Designing a minibinder against a HEPN domain protein

The binder covers a patch of helices and loops on a HEPN domain protein from the Microgenomates group. The patch is rich in aromatic rings, with polar side chains and exposed backbone among them. The binder, 89 residues long, meets it mainly through its own helices 2 and 3. All structures and outcomes here are a model's predictions, and none has been checked by experiment.

Target sequence: MTNTPPSKDIQIWLEKVKEDLLWADYNQKGGFWAQACFASQQAVEKMLKTYLIHKDHKLYRIYKLGLLLRQCAKHDKEFSRWKIAAETISKYYIDTRYPDFVSHNFSQKQAADALKRAKEIVAFTQSRLSTS

Starting binder sequence: MSKELEKFAEEIAEKLRKVNPKLGKNFKKEVRRGVKINKGDLKAILKAFLNVVKFFVILAKYAGKNEGDEEIFKEAKEFVKRVLKEEKK

Computed backbone of the complex, before any changes:
């Protein structure tokens, strides 16, 4: 495969994923646990979409990580092992009805777990870009 | 928290309340949290402040579908640059 679909450069997307993980790390260490959870969700969403741009040449308009993961699993069944982690992290997507998404509603444990799992899914997905 | 930061945070909170009253209320709570966590370190306080503004601009965008909220973050960055420049004097 010689070209990314017209809308996306894979390297630009990977840089955005890295930025989200760094932002999540800053927030997790700094006690901003809602922000850490949100940034973790954003990293996973972007990473799974990057994989699908690579495989399907298509930018999916889905924010639910379980659904994105299911699309990835059509190409590589090993993605299915992340189902529970992705569904947990998927809940941190901001909906227009969630103005209460602030640190006092989230625990340090939630933020640490979200970031750990996000890093694992990102690393796994990135390894599948190189071995597909 | 300096009076200057408090005034600027209130201006942002007022804009956020127009989108949703809880956004303004929760913004001020998170700003105060960042000040408390970083007590005694002006650079850390201002970095935390920008982090909180960034997040609440995102929340406001999703809550109100408002495309103009990015100007708020630009203004916050300029405020922080000015305060840090004055500290060096």
């Amino acid at each position: 495969m010689t070209n990314t679909p017209p809308s996306k450069d894979i390297q630009i997307w990977l840089e955005k994923v890295k930025e989200d993980l760094l932002w999540a790390d800053y927030n997790q260490k700094g006690g901003f646990w809602a922000q850490a959870c949100f940034a973790s969700q954003q990293a996973v969403e972007k990473m799974l979409k990057t994989y699908l741009i690579h495989k399907d040449h298509k930018l999916y308009r889905i924010y639910k990580l379980g659904l994105l993961l299911r699309q990835c699993a059509k190409h590589d069944k090993e993605f299915s092992r992340w189902k529970i982690a992705a569904e947990t992290i998927s809940k941190y997507y901001i909906d227009t009805r969630y103005p209460d998404f602030v640190s006092h509603n989230f625990s340090q444990k939630q933020a640490a777990d979200a970031l750990k799992r996000a890093k694992e899914i990102v690393a796994f997905t990135q390894s599948r870009l190189s071995t597909s | 928290m300096s009076k200057e930061l408090e005034k600027f945070a209130e201006e942002i909170a007022e804009k956020l309340r127009k989108v949703n009253p809880k956004l303004g209320k929760n913004f001020k709570k998170e700003v105060r949290r960042g000040v408390k966590i970083n007590k005694g370190d002006l650079k850390a306080i201002l970095k935390a402040f920008l982090n909180v503004v960034k997040f609440f601009v995102i929340l406001a965008k999703y809550a109100g579908k408002n495309e103009g909220d990015e100007e708020i973050f630009k203004e916050a960055k300029e405020f922080v640059k000015r305060v840090l420049k004055e500290e060096k004097k």

At the outset, binder helix 3 lies along target W23, Y26, F32 and F38, while helix 2 meets the target stretch from P99 to S103. Every substitution is in the binder, and each variant is compared with its parent, the best design up to that point.

1. Once N26Y and K54Y are made, the predicted interaction with the target is undermined. In helix 2, N26 donates a hydrogen bond to the target's P99 backbone. Tyrosine gives this up, bonding to target D100 and lying against P99 and S103, while binder E30 loses its hold on S103. In helix 3, Y54 touches target W23 as lysine does. The larger ring at 26 may disturb neighboring contacts.

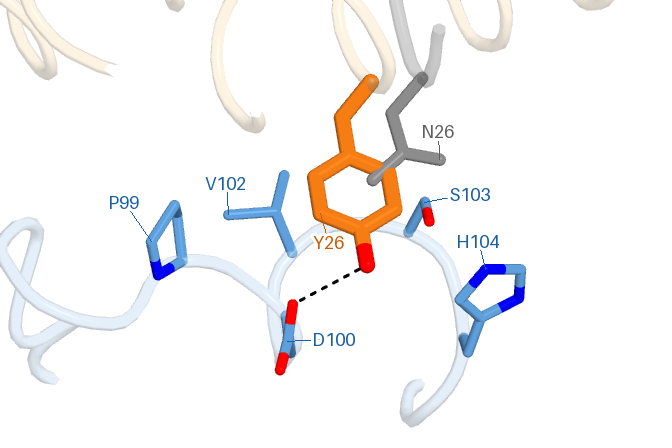
N26Y near target P99, D100, V102 and S103, with the old side chain gray, the new one orange and target residues blue. Here and below, any dashes link polar atoms that lie close in one sampled model; the text follows the consensus of the predictions, so the two can differ.

2. If N51S and F56Y are introduced into helix 3, binding is expected to weaken. Serine keeps the asparagine's hydrogen bonds to target W23 and N27 and adds one to Q35. Tyrosine, however, loses the phenylalanine's contact with target V102, and binder E30 again lets go of S103. The added hydroxyl at 56 is the likelier problem, though the pair does not isolate it.

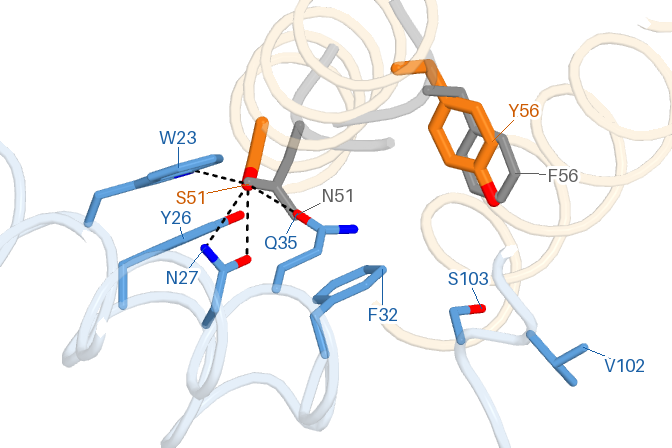
N51S and F56Y with target W23, N27, Q35 and V102.

3. Under V52Q and Y62Q, both in helix 3, predicted affinity goes up. Glutamine at 52 keeps the valine's contact with target F32, and its amide adds a hydrogen bond to Q35. Glutamine at 62 only grazes target F38, where tyrosine rests. Elsewhere, binder I37 reaches target F32, L59 reaches T96, and the A48 backbone bonds to Y26. These gains plausibly outweigh the lost ring contact. Both substitutions enter the parent.

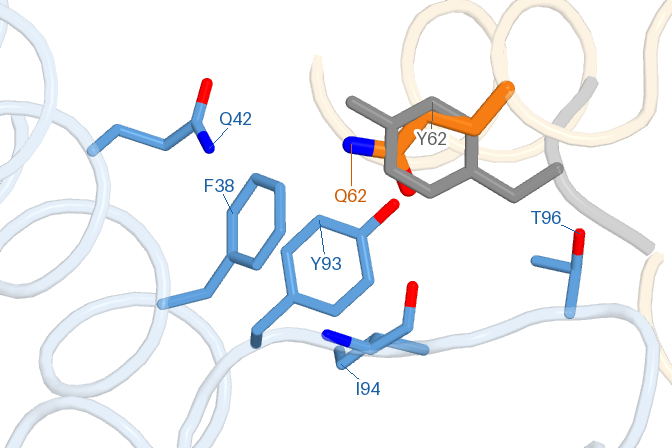
Y62Q beside target F38, Q42, Y93, I94 and T96.

4. Relative to this parent, the variant with I45V and Q52I is predicted to bind worse. Position 45 in helix 3 stays clear of the target with either residue. Isoleucine at 52 still touches target F32 but cannot hydrogen-bond to Q35, and the bond from the binder's A48 backbone to target Y26 also goes. This suggests that nonpolar contact alone is not enough at 52.

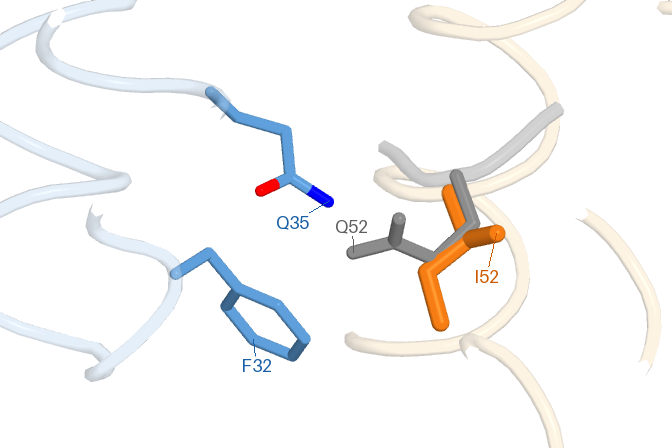
Q52I next to target F32 and Q35.

5. Once N20Y and R33Q are made, the modelled interaction weakens. Position 20, in a binder loop, only brushes target T96 and P99 with either side chain. In helix 2, R33 bonds to the target's G31 backbone, whereas glutamine makes no lasting contact, perhaps because it is too short. The binder's A48 also loses its bond to target Y26.

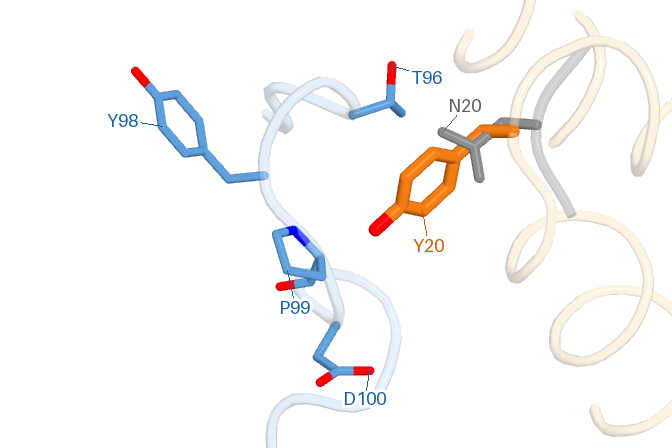
N20Y near target T96, Y98, P99 and D100.

6. If I37L and L59A are introduced, binding is predicted to stay about the same. In helix 2, residue 37 shifts its contact from target F32 to G31. In helix 3, alanine gives up the leucine's contacts with target F38 and I94 and scarcely reaches T96. Binder E30 and R33 gain contacts with target V102 and F32 respectively, which may compensate. The parent is kept.

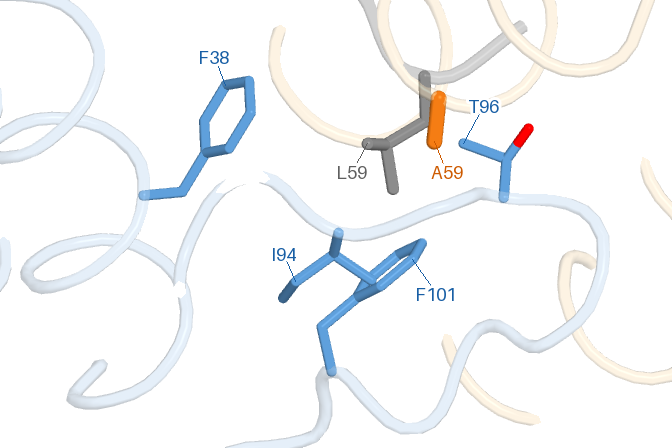
L59A facing target F38, I94, T96 and F101.

7. Under E30R and K54Y, predicted affinity falls sharply, and the model cannot place the binder with confidence. In the parent, E30 in helix 2 hydrogen-bonds to target Q35 and S103, and K54 rests against target W23. Variant 1 holds a pose with K54Y, so suspicion falls on the arginine, which is longer than glutamate and opposite in charge.

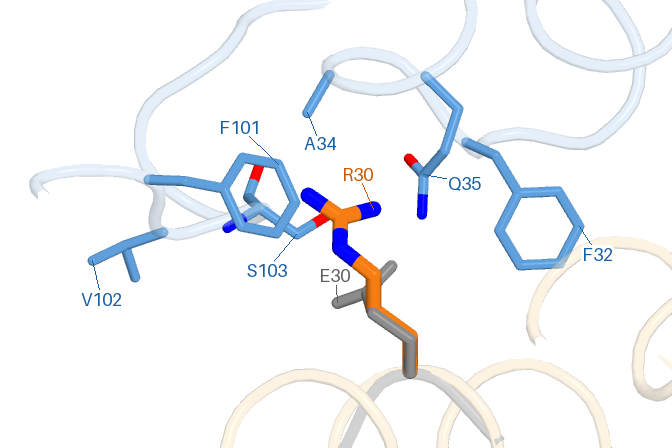
E30R, laid onto the parent's pose, near target F32, Q35 and S103.

8. Relative to the parent, the variant with Q52E and A63I is expected to bind much worse. Glutamate retains the contact with target F32 and the hydrogen bond to Q35. Isoleucine, further along helix 3, presses on target T96, which alanine only skims, and binder Q62 gains contact with target Y93. The contacts do not explain the loss; partly burying a charge at 52 and crowding at 63 are both possibilities.

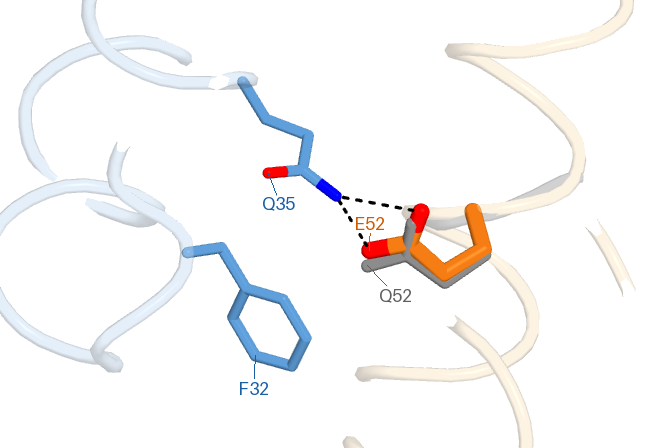
Q52E beside target F32 and Q35.

9. Once N26Q and K54I are made, the predicted interaction suffers. In this parent, N26 bonds to the target's F101 backbone; glutamine, one methylene longer, only skirts that loop. I54 keeps the contact with target W23, but the binder's A48 loses its bond to target Y26. Together with variant 1, this suggests that asparagine has the reach to suit the loop's backbone, although both variants also change 54.

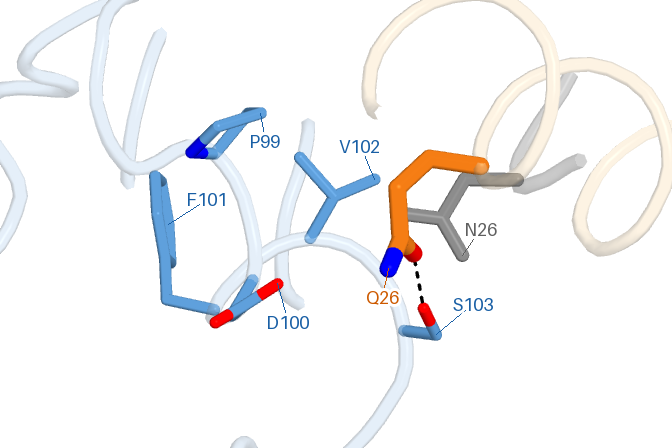
N26Q along target P99 to S103.

10. If E30D and F55Q are introduced, binding is expected to weaken greatly, and no reliable bound arrangement emerges. In the parent, F55 of helix 3 sits among target W23, Q35, F38, I94 and F101. A polar amide is probably a poor substitute for a ring in this largely hydrophobic pocket. Aspartate at 30 may also fall short of the glutamate's partners, target Q35 and S103.

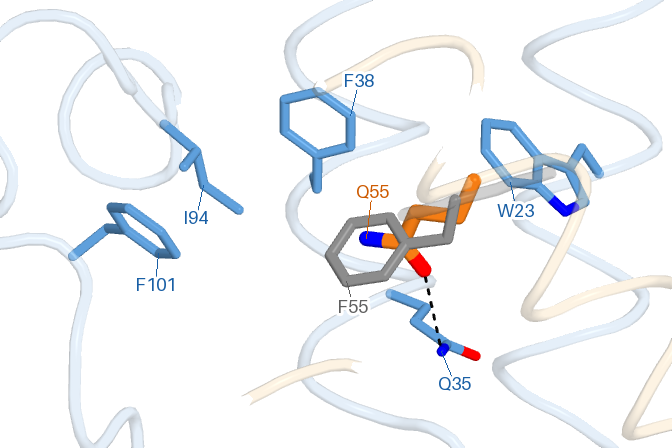
F55Q among target W23, Q35, F38, I94 and F101.

11. Under A48M and N51S, both in helix 3, computed affinity rises. Methionine keeps the alanine's backbone bond to target Y26 and its contact with F32, and serine keeps the bonds to target W23 and N27. Binder R33 replaces I37 against target F32, and Q62 meets target Y93. Methionine's flexible sulfur-containing chain may fit the F32 ring more fully, but neither substitution is tested alone. Both are carried forward.

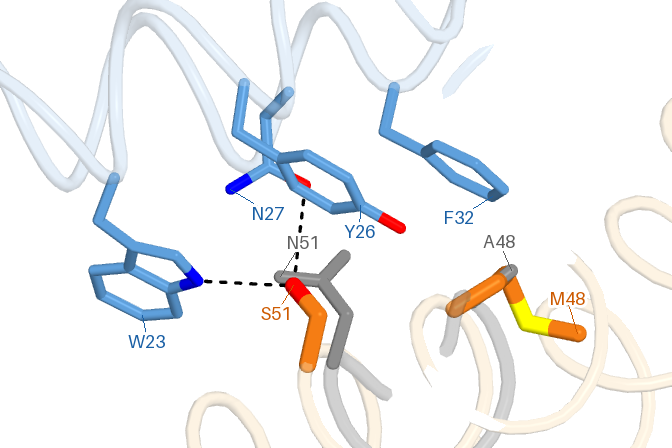
A48M and N51S with target W23, Y26, N27 and F32.

12. Relative to the new parent, the variant with L23I and A44E is predicted to bind about the same. In helix 2, isoleucine trades a glancing contact with target P99 for a firmer one with F101. In helix 3, glutamate bonds to target Y26, which alanine hardly reaches. Binder F56 and Q62 lose target F101 and Y93 respectively, so gains and losses may cancel. Neither substitution is kept.

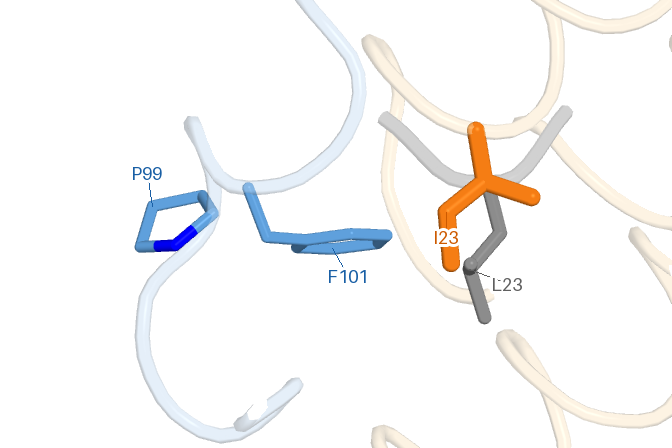
L23I near target P99 and F101.

13. Once G34R and A44M are made, the predicted interaction is severely undermined, leaving the binder's placement uncertain. In the parent, G34 of helix 2 just touches target F32, and A44 just touches target Y26. Since position 44 accommodates glutamate in variant 12, the likelier cause is a long, charged arginine where glycine leaves little room.

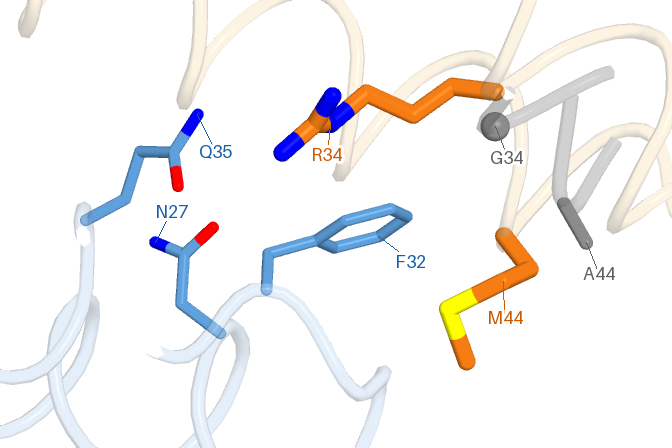
G34R and A44M with target N27, F32 and Q35.

14. If A44E and L59M are introduced, predicted binding stays about level. Glutamate again bonds to target Y26 and now also lies against it. Methionine keeps the leucine's contacts with target F38, I94 and T96 but loses F101, which binder N26 now leans on. An extra hydrogen bond at the edge of the site may earn little, since water competes for it. The parent stands.

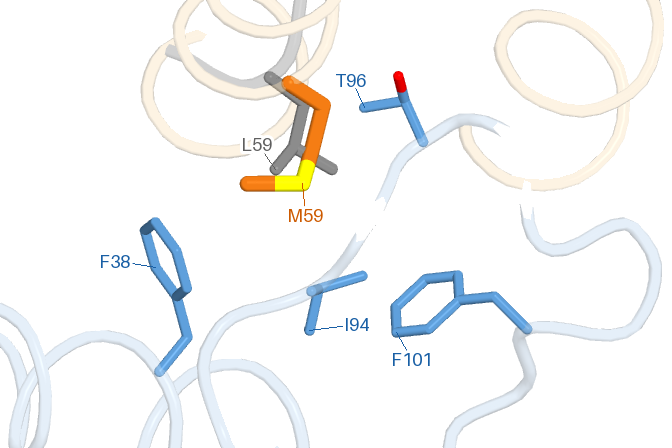
L59M with target F38, I94, T96 and F101.

15. Under G34A and L59M, modelled affinity goes down. Alanine, like glycine, only grazes target F32, and methionine keeps all the leucine's partners. Binder I37 and M48 even gain contacts with target F32 and Y26 respectively, so the contacts offer no explanation. Because L59M appears harmless in variant 14, the methyl group at 34 is the suspect, consistent with tight space there.

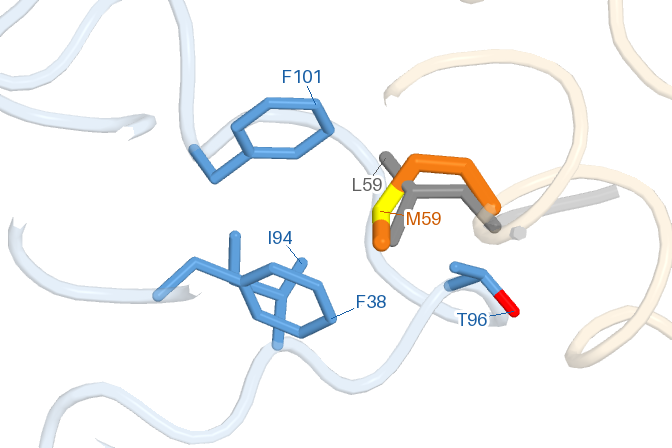
L59M amid target F38, I94, T96 and F101.

16. Relative to the parent, the variant with F55E and A63R is expected to bind far worse, and the model finds no dependable way to dock it. Glutamate would put a charge into the pocket that F55 fills between target W23, F38, I94 and F101. Arginine would need far more room than A63 occupies against target T96. Either could be responsible, though variant 10 also points to position 55.

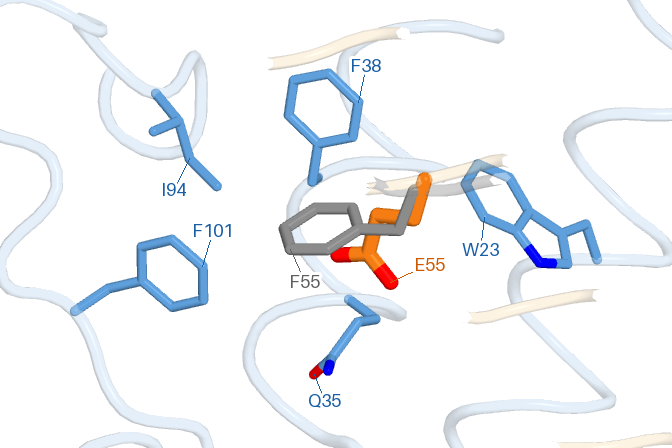
F55E, laid onto the parent's pose, among target W23, Q35, F38, I94 and F101.

17. Once E30I and A44K are made, the computed interaction is weakened. Isoleucine exchanges the glutamate's hydrogen bond to target Q35 for a nonpolar contact with F32, and binder F56 loses target F101. Lysine at 44 has as little contact with target Y26 as alanine. The lost polar link is a plausible cause.

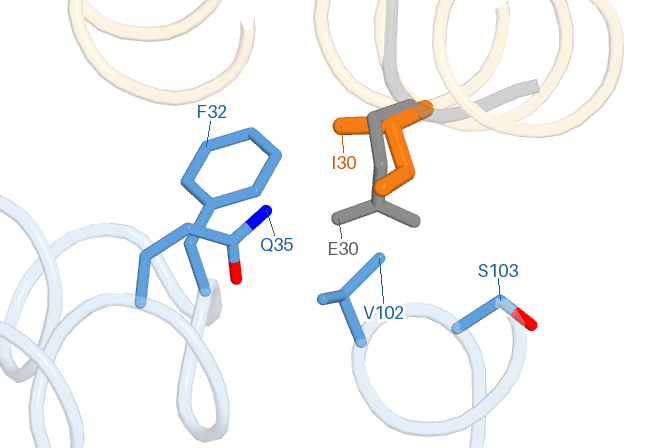
E30I near target F32, Q35, V102 and S103.

18. If R33Q and Q62H are introduced, binding is predicted to weaken markedly. In this parent, R33 bonds to the target's G31 backbone and S103 and lies against F32; glutamine holds none of these. Histidine keeps the contact with target Y93 and adds a hydrogen bond to it, while binder L59 loses target T96. As in variant 5, losing arginine probably matters most.

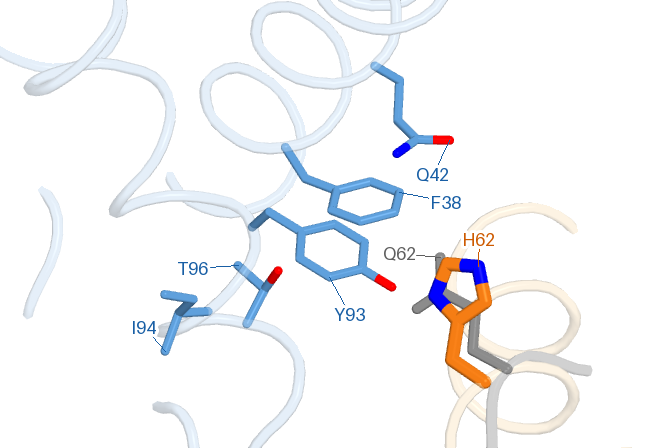
Q62H beside target F38, Y93 and T96.

19. Under K22L and R33M, both in helix 2, expected affinity drops. Leucine still touches target P99 but cannot form the lysine's salt bridge with D100. Methionine keeps the contact with target F32 but loses the arginine's bonds to G31 and S103, and binder F56 loses target F101. At both positions, a hydrocarbon-like chain seems unable to replace the charged tip.

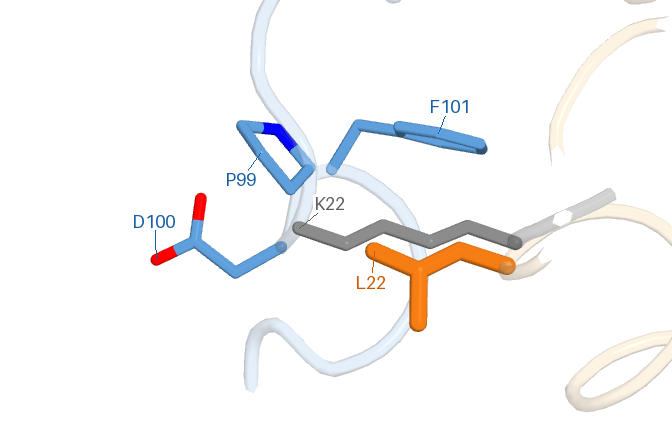
K22L with target P99, D100 and F101.

The best design overall is variant 11, which carries A48M, N51S, V52Q and Y62Q. It is predicted to bind far better than the starting design, with a confidently modelled interface.

Final binder sequence: MSKELEKFAEEIAEKLRKVNPKLGKNFKKEVRRGVKINKGDLKAILKMFLSQVKFFVILAKQAGKNEGDEEIFKEAKEFVKRVLKEEKK

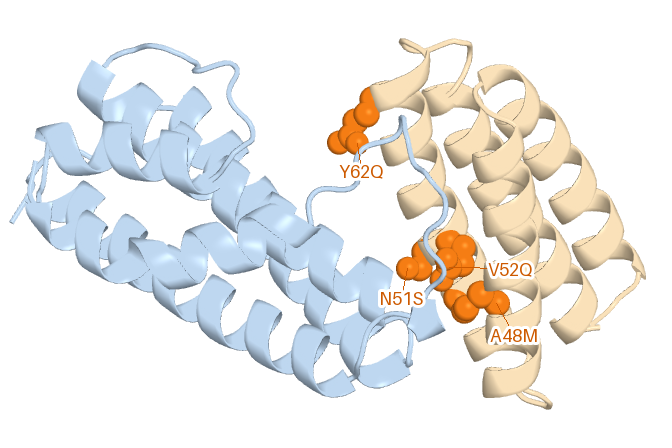
The final complex, with the target pale blue, the binder pale orange and the side chains that differ from the start as orange spheres.

The predictions favor a hydrophobic center on binder helix 3, though paired substitutions make each positional preference an inference. F55 fills the pocket around target W23, F38, I94 and F101, supported by F56, I58 and L59; position 59 appears to tolerate alanine or methionine. Beside this center, the favored combination is methionine at 48 against target F32, a small hydrogen-bonding residue at 51 for target W23 and N27, and neutral glutamine at 52 for target Q35. K54 rests on target W23, and Q62 on Y93.

On helix 2, the predictions favor polar side chains of the proper reach: K22 for target D100, N26 for the backbone of P99 and F101, E30 for Q35, and R33 for G31 and S103. They argue against polar or charged residues at 55, anything larger than glycine at 34, bulk at 63, and nonpolar or charged replacements at 52. Added contacts with target Y26 from position 44 bring no clear predicted gain.